Shaping a minibinder against a PIN domain-containing protein

The starting design is a helical minibinder of 75 residues that lays its first and third helices against the target, a PIN domain-containing protein.

Target sequence: MNVSHVYLDTSILIKRYVKEENSTLADSYFHQAQRGETVICLSEINLGEAAVVFDKYSRKTGIDARNRLQAMLSELGLLERSSSVEIYPVSSQIIRKAVETVLEQHIYIVDAIQLETCIEAGTTVFCSADRGLNAAARKLGIETAL

Starting binder: SLTRAQLKRRFALHVDILYELAEMWGGEGAEEAKEVAREKKEKLDKMALGEPESAWKEFKKELDELEKMVEKNRN

Predicted starting complex, target first:
Amino acid sequence: MNVSHVYLDTSILIKRYVKEENSTLADSYFHQAQRGETVICLSEINLGEAAVVFDKYSRKTGIDARNRLQAMLSELGLLERSSSVEIYPVSSQIIRKAVETVLEQHIYIVDAIQLETCIEAGTTVFCSADRGLNAAARKLGIETAL
Amino acid sequence: SLTRAQLKRRFALHVDILYELAEMWGGEGAEEAKEVAREKKEKLDKMALGEPESAWKEFKKELDELEKMVEKNRN
């Protein structure tokens, strides 16, 4: 089966549900997943991060954070039932590897958890607009979309 | 590759996603998008698994158009 797996950084994931630069890129991955052409991989930590981001948007722009979170959880849930989304738990093994990555790559623990989850999932591509995070990903042998 | 039954189920889930996104985002055109989604769901329910491949490709194009309509309301 030649189905690619793409891990979406939280900053890309949330752009599916709020209009920003790179929303078209986020939409493209969700469209591919809906067609069964790719699997979107995430960590459960991405869900927590997204809630924080939607809360910040609601305070800045007046969007309804709960509605955006519900839209995200609903779409991810439907796609997960069709095996087009995989959401990985934050295991103790992932955390222990992420600690090493923080110390080696000098990145925040949440970013390290994302990269270690990407490796655990056997993800083909890591998608982020963060140049520093992409550099860290490449040092770990992870192909980046941007 | 998907069987026709799997494809029909995936299309049904896709329509349900678009209806929910239109509802959650709201905005101008949201009610039109929801009505189109209901119409597509009814059309899909009536499509027999034996429909020709062209009918399934046409339905996919209709979903792509609805998805663009819904995504325009994201703010």
């Amino acid at each position: 089966m030649n189905v690619s797996h793409v891990y979406l950084d939280t900053s890309i994931l949330i752009k599916r549900y709020v209009k920003e630069e790179n929303s078209t890129l986020a939409d493209s991955y969700f469209h591919q997943a809906q067609r069964g052409e790719t699997v979107i991989c995430l960590s459960e930590i991405n869900l927590g991060e997204a809630a924080v981001v939607f809360d910040k948007y609601s305070r800045k722009t007046g969007i309804d954070a709960r509605n955006r979170l519900q839209a995200m959880l609903s779409e991810l849930g439907l796609l997960e039932r069709s095996s087009s989304v995989e959401i990985y738990p934050v295991s103790s093994q992932i955390i222990r590897k992420a600690v090493e990555t923080v110390l080696e790559q000098h990145i925040y623990i949440v970013d390290a958890i994302q990269l270690e989850t990407c490796i655990e999932a056997g993800t083909t591509v890591f998608c982020s607009a963060d140049r520093g995070l992409n550099a860290a990903a490449r040092k770990l042998g992870i192909e980046t979309a941007l | 590759s998907l069987t026709r039954a799997q494809l029909k189920r995936r299309f049904a889930l896709h329509v349900d996603i678009l209806y929910e996104l239109a509802e959650m985002w709201g905005g101008e055109g949201a009610e039109e998008a929801k009505e189109v989604a209901r119409e597509k769901k009814e059309k899909l329910d009536k499509m027999a698994l034996g429909e020709p491949e062209s009918a399934w490709k046409e339905f996919k194009k209709e979903l792509d158009e609805l998805e663009k309509m819904v995504e325009k309301n994201r703010n």

Along the binder's first helix, R10 hydrogen bonds to the target's S82 and S84, I17 rests against its E75, L78 and L79, and W25 meets its Y17 and R68. From the third helix, E67 and E71 form salt bridges with the target's R16, and R74 with its D27.

All structures and outcomes here come from computation, and none from measurement. Each step tests replacements in the binder against the reference, the best design up to that point.

1. What does R10->Y do, early in the first helix? The design is predicted to bind more weakly. Arginine hydrogen bonds to the target's S84 and the backbone of S82, whereas with tyrosine the binder cannot be placed reliably. A stiff ring is probably a poor substitute for a flexible side chain with several hydrogen bond donors.

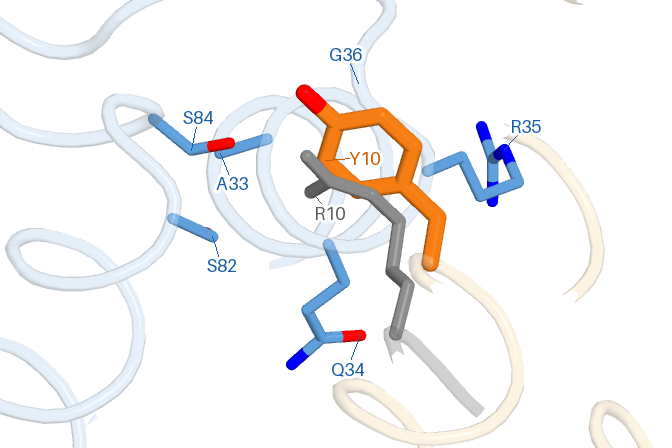
R10->Y beside the target's Q34, R35, S82 and S84, with the old side chain gray, the new one orange and target residues blue. Dashes in these pictures mark polar contacts in a single prediction; a bond that most other predictions lack is treated as absent in the text.

2. How about M24->Q, farther along that helix? The modelled interaction gets much stronger. Methionine lies against the target's N67, Q70 and A71, and glutamine keeps the latter two. An amide may suit this largely polar patch better. Elsewhere, the binder's R10 and I17 gain contact with the target's R35 and Q34, respectively. Q24 enters the reference.

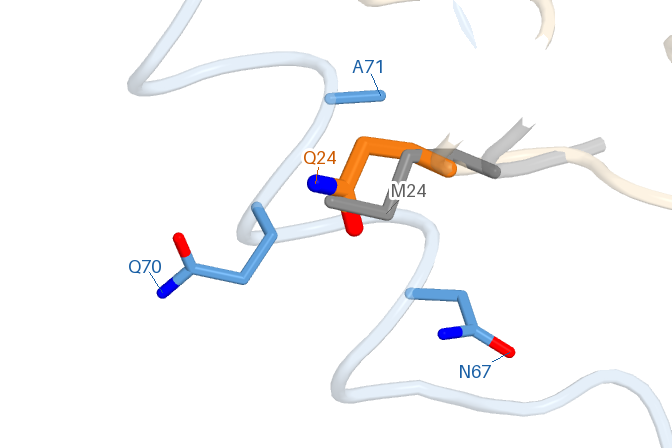
M24->Q with the target's N67, Q70 and A71.

3. What happens to R10->Y with Q24 in place? The predicted effect is strongly negative. Arginine here bonds to the target's S84 and the backbones of A33, Q34 and S82. Tyrosine leans against Q34, R35 and G36 but makes none of those bonds, suggesting that this position needs hydrogen bonding more than bulk.

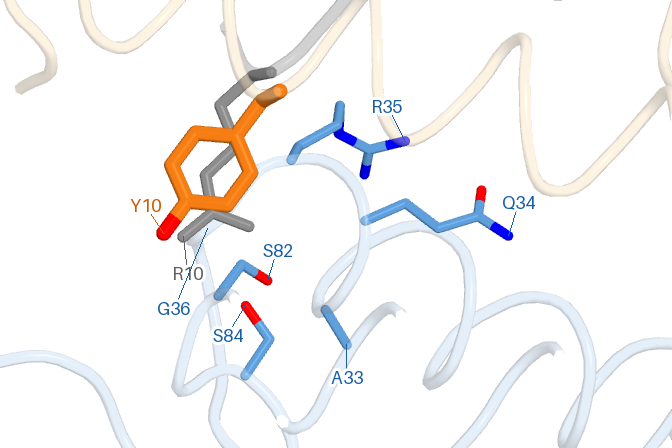
R10->Y with the target's A33, Q34, R35, G36, S82 and S84.

4. What comes of W25->F, one aromatic residue for another? This design is expected to be a stronger binder. Both rings sit against the target's Y17 and R68, and the binder's L21 now reaches Y17 too. The smaller ring may let the helix settle more snugly. F25 is carried forward.

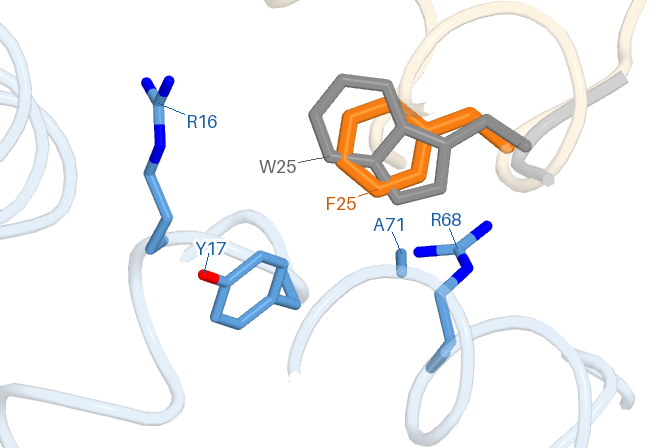
W25->F with the target's R16, Y17, R68 and A71.

5. What about E42->A, in the second helix? Predicted binding is essentially unchanged. Neither side chain keeps any contact with the target, so removing the charge presumably costs the interface little. The reference retains E42.

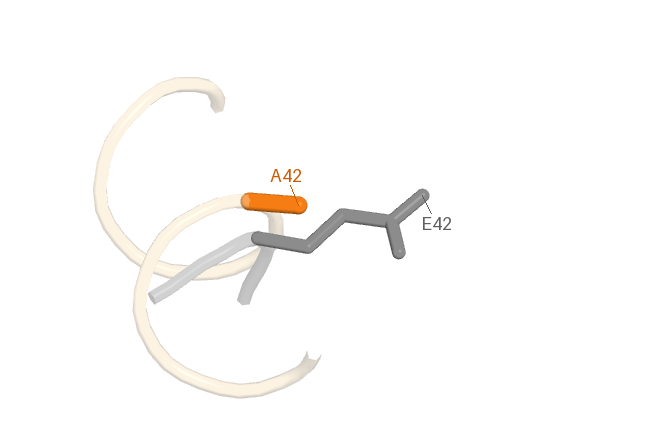
E42->A, with no target residue near enough to draw.

6. How does N73->L fare, near the end of the third helix? By the model, the design is far less likely to bind. Asparagine only grazes the target's R68, and leucine has no lasting contact, which hardly explains so large a drop. More telling may be the binder's distant R10, which loses its bonds to the target's A33, S82 and S84 while gaining one to the backbone of R35. N73 stays.

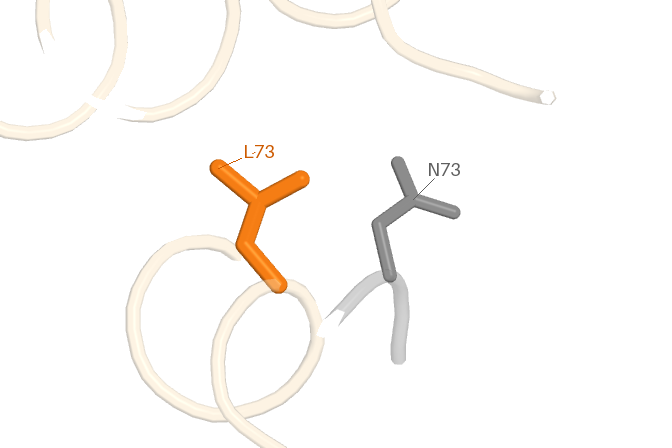
N73->L, with the old binder laid onto the new pose and no target residue near enough to draw.

7. What follows from F25->Y together with E67->S? The modelled interaction stays about level. Tyrosine keeps the ring's contacts with the target's Y17 and R68 and adds a hydrogen bond to the backbone of R16. Serine still bonds to the target's H31 but gives up glutamate's salt bridge with R16. These effects may cancel, or both may be small. Neither replacement is kept.

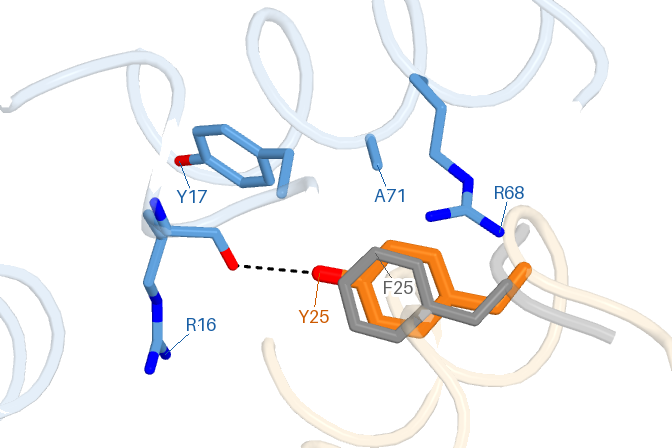
F25->Y with the target's R16, Y17, R68 and A71.

8. Where does V15->I, in the first helix, take the design? The prediction hardly moves. Neither residue engages the target, and although the binder's E20 gains a hydrogen bond to the target's S74, that brings no evident benefit. V15 remains.

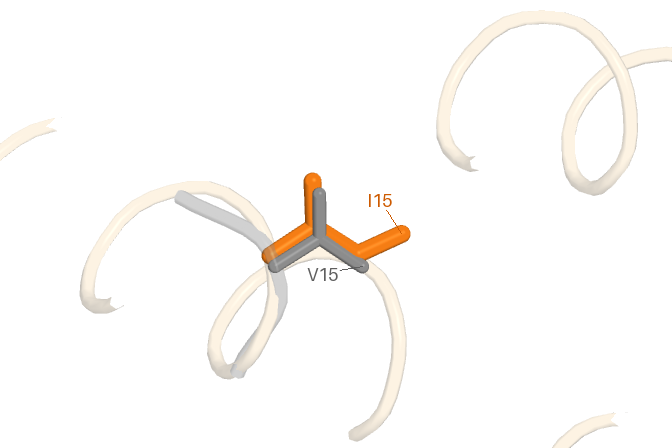
V15->I, with no target residue near enough to draw.

9. What of H14->K, next door? The predicted effect is positive. Histidine lies against the target's Q34 and hydrogen bonds to it, while lysine only brushes it. The binder's R10 gains a bond to the backbone of Q34, and its E67 loses the salt bridge with the target's R16. These contacts do not clearly explain the gain, but K14 joins the reference.

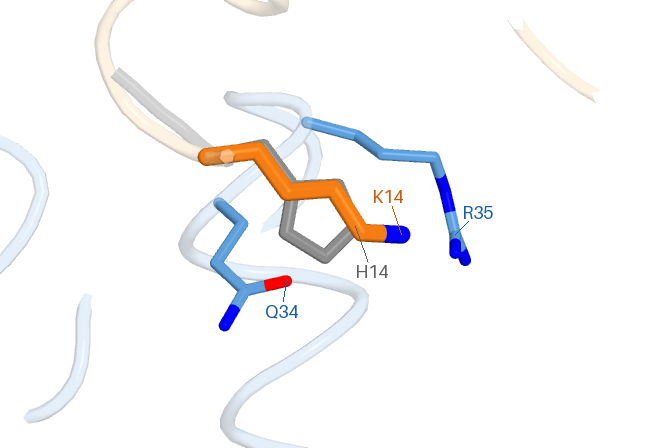
H14->K with the target's Q34 and R35.

10. What do L18->S and N73->L do together? The pair is predicted to bind more tightly. Position 18 stays clear of the target, and position 73 only skims its R68, before and after. The binder's K14 now rests against and bonds to the target's Q34, despite nearing the like-charged R35, while E67 lets go of the target's H31. An indirect adjustment of the helices is plausible. N73->L alone was unfavorable in step 6, but that design also lacked K14, so neither replacement can take sole credit. Both are carried forward.

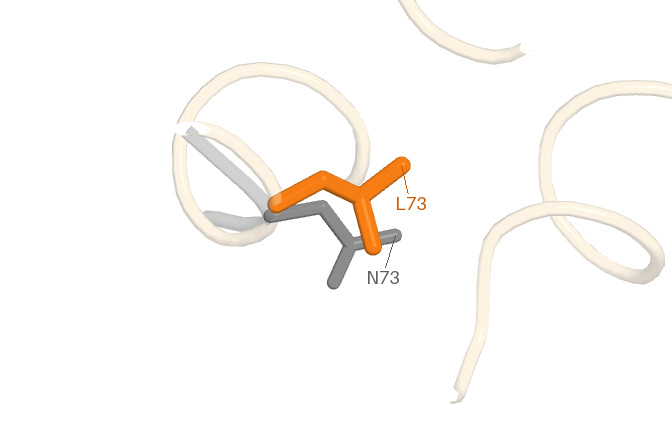
N73->L, with no target residue near enough to draw.

11. What does F25->E, an acid in place of a ring, bring? The modelled interaction gets much weaker. Glutamate forms a salt bridge with the target's R68, but the contact with its Y17 disappears, both here and at the binder's L21. Tryptophan, phenylalanine and tyrosine all cover Y17, so aromatic packing appears to be worth more than this charge pair. F25 stays.

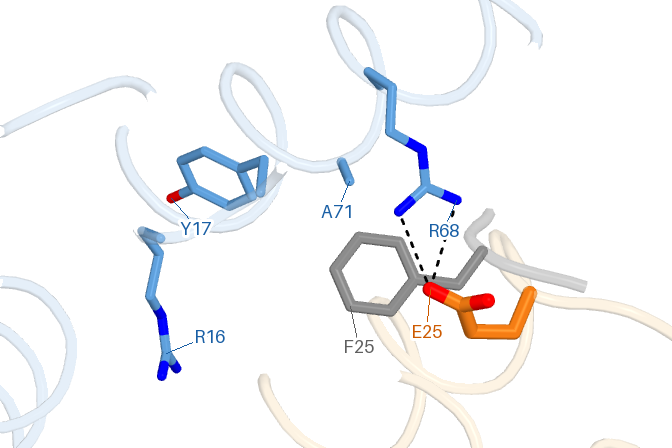
F25->E with the target's R16, Y17, R68 and A71.

12. How does the design respond to I17->L, a swap of isomers? It is expected to be a far weaker binder. Isoleucine touches the target's Q34, E75, L78 and L79; leucine trades Q34 and L79 for S74. The binder's R10 also loses its bonds to the backbones of the target's A33 and S82. Branching next to the backbone seems to fit this spot in a way that equal size cannot reproduce, and I17 is retained.

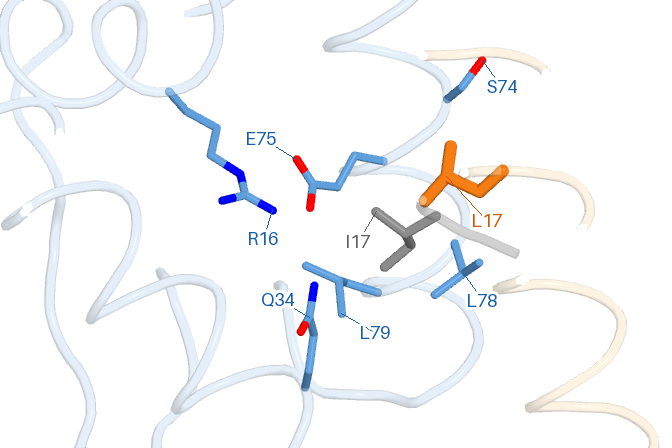
I17->L with the target's Q34, S74, E75, L78 and L79.

13. And L21->I combined with R74->D? The predicted effect is sharply negative, and no dependable bound arrangement emerges. In the reference, L21 sits against the target's Y17 and A71, while R74 bonds to the backbones of its K15 and R16 and forms a salt bridge with its D27. A short aspartate would probably miss those bonds and repel D27, but the altered branching at position 21 could also matter. Neither is adopted.

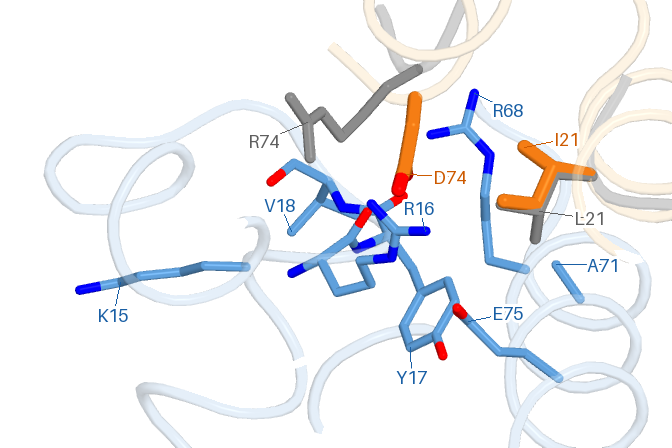
R74->D and L21->I, laid onto the earlier design's pose, with the target's K15, R16, Y17, V18, R68, A71 and E75.

14. What difference does D16->E make, in the first helix? Predicted binding is much as before. The longer glutamate rests against the target's L78, which aspartate only grazes. The binder's R10 and E20 lose contacts with the target's S82 and S74, respectively, perhaps offsetting any gain. D16 stays.

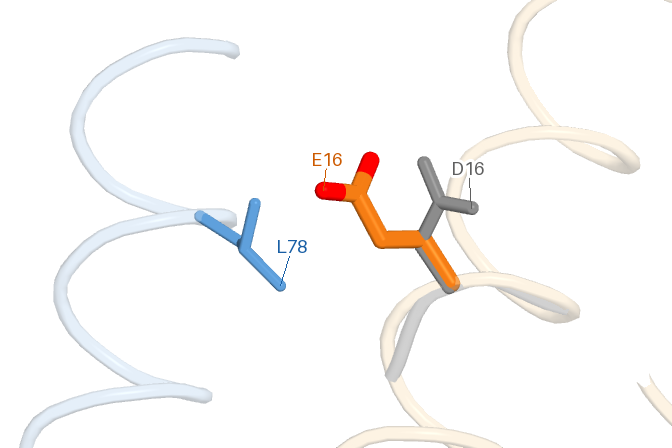
D16->E with the target's L78.

15. What about N75->Q, at the binder's tip? The predicted effect is neutral. Asparagine lightly touches the target's K19 and R68, and glutamine only K19, so this position seems peripheral. The binder's R10 again loses its bond to the target's S82, without apparent cost. N75 remains.

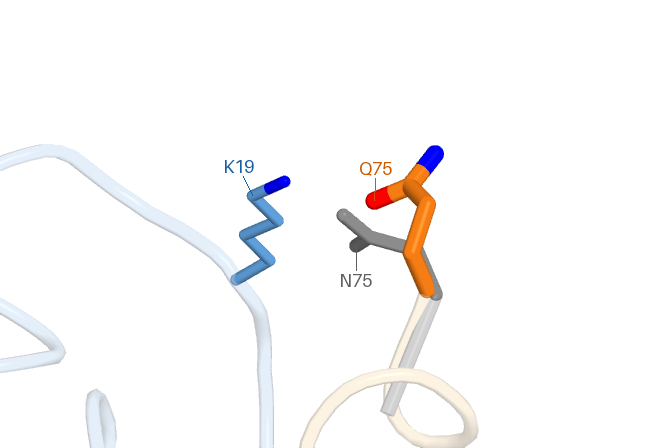
N75->Q with the target's K19.

16. How does K14->R, one basic residue for another, turn out? The design is about as likely to bind, by the model. Arginine still lies against the target's Q34, but loses the hydrogen bond to it and no longer sits close to the positive R35. A lost bond and an eased repulsion may balance. The reference keeps K14.

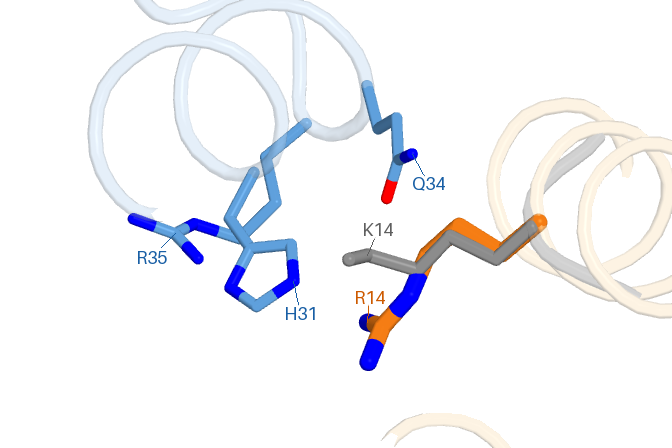
K14->R with the target's H31, Q34 and R35.

The best design overall comes from step 10 and carries H14->K, L18->S, M24->Q, W25->F and N73->L. It is predicted to bind far more tightly than the starting design, with a confidently modelled interface.

Final binder: SLTRAQLKRRFALKVDISYELAEQFGGEGAEEAKEVAREKKEKLDKMALGEPESAWKEFKKELDELEKMVEKLRN

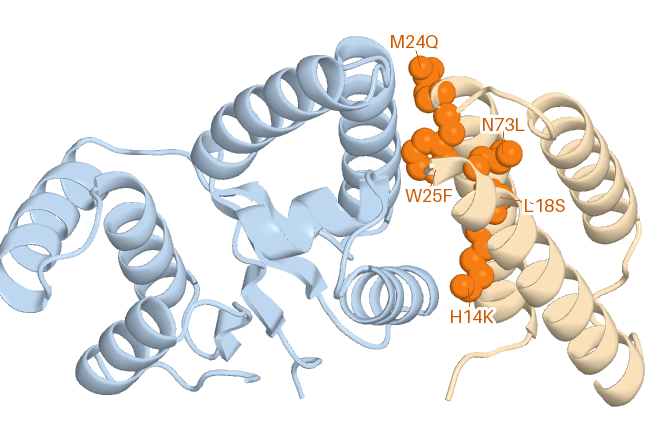
The whole final complex, with the target pale blue, the binder pale orange and side chains that differ from the start as orange spheres.

What does this target want from a binder? Along the first helix, the predictions favor arginine at 10 to hydrogen bond around the target's A33, Q34, S82 and S84, and isoleucine at 17 to fit against its Q34, L78 and L79. They favor glutamine at 24 beside the target's Q70 and A71, and an aromatic ring at 25, phenylalanine over tryptophan, against its Y17 and R68, with the binder's L21 alongside. At 14, lysine is preferred to histidine, and arginine does about as well.

On the third helix, E71 and R74 supply salt bridges to the target's R16 and D27, though neither is tested alone. S18 and L73 are supported only as a pair, in a design with K14. The predictions argue against tyrosine at 10, leucine at 17, glutamate at 25 and isoleucine at 21 combined with aspartate at 74. They also caution against introducing leucine at 73 by itself.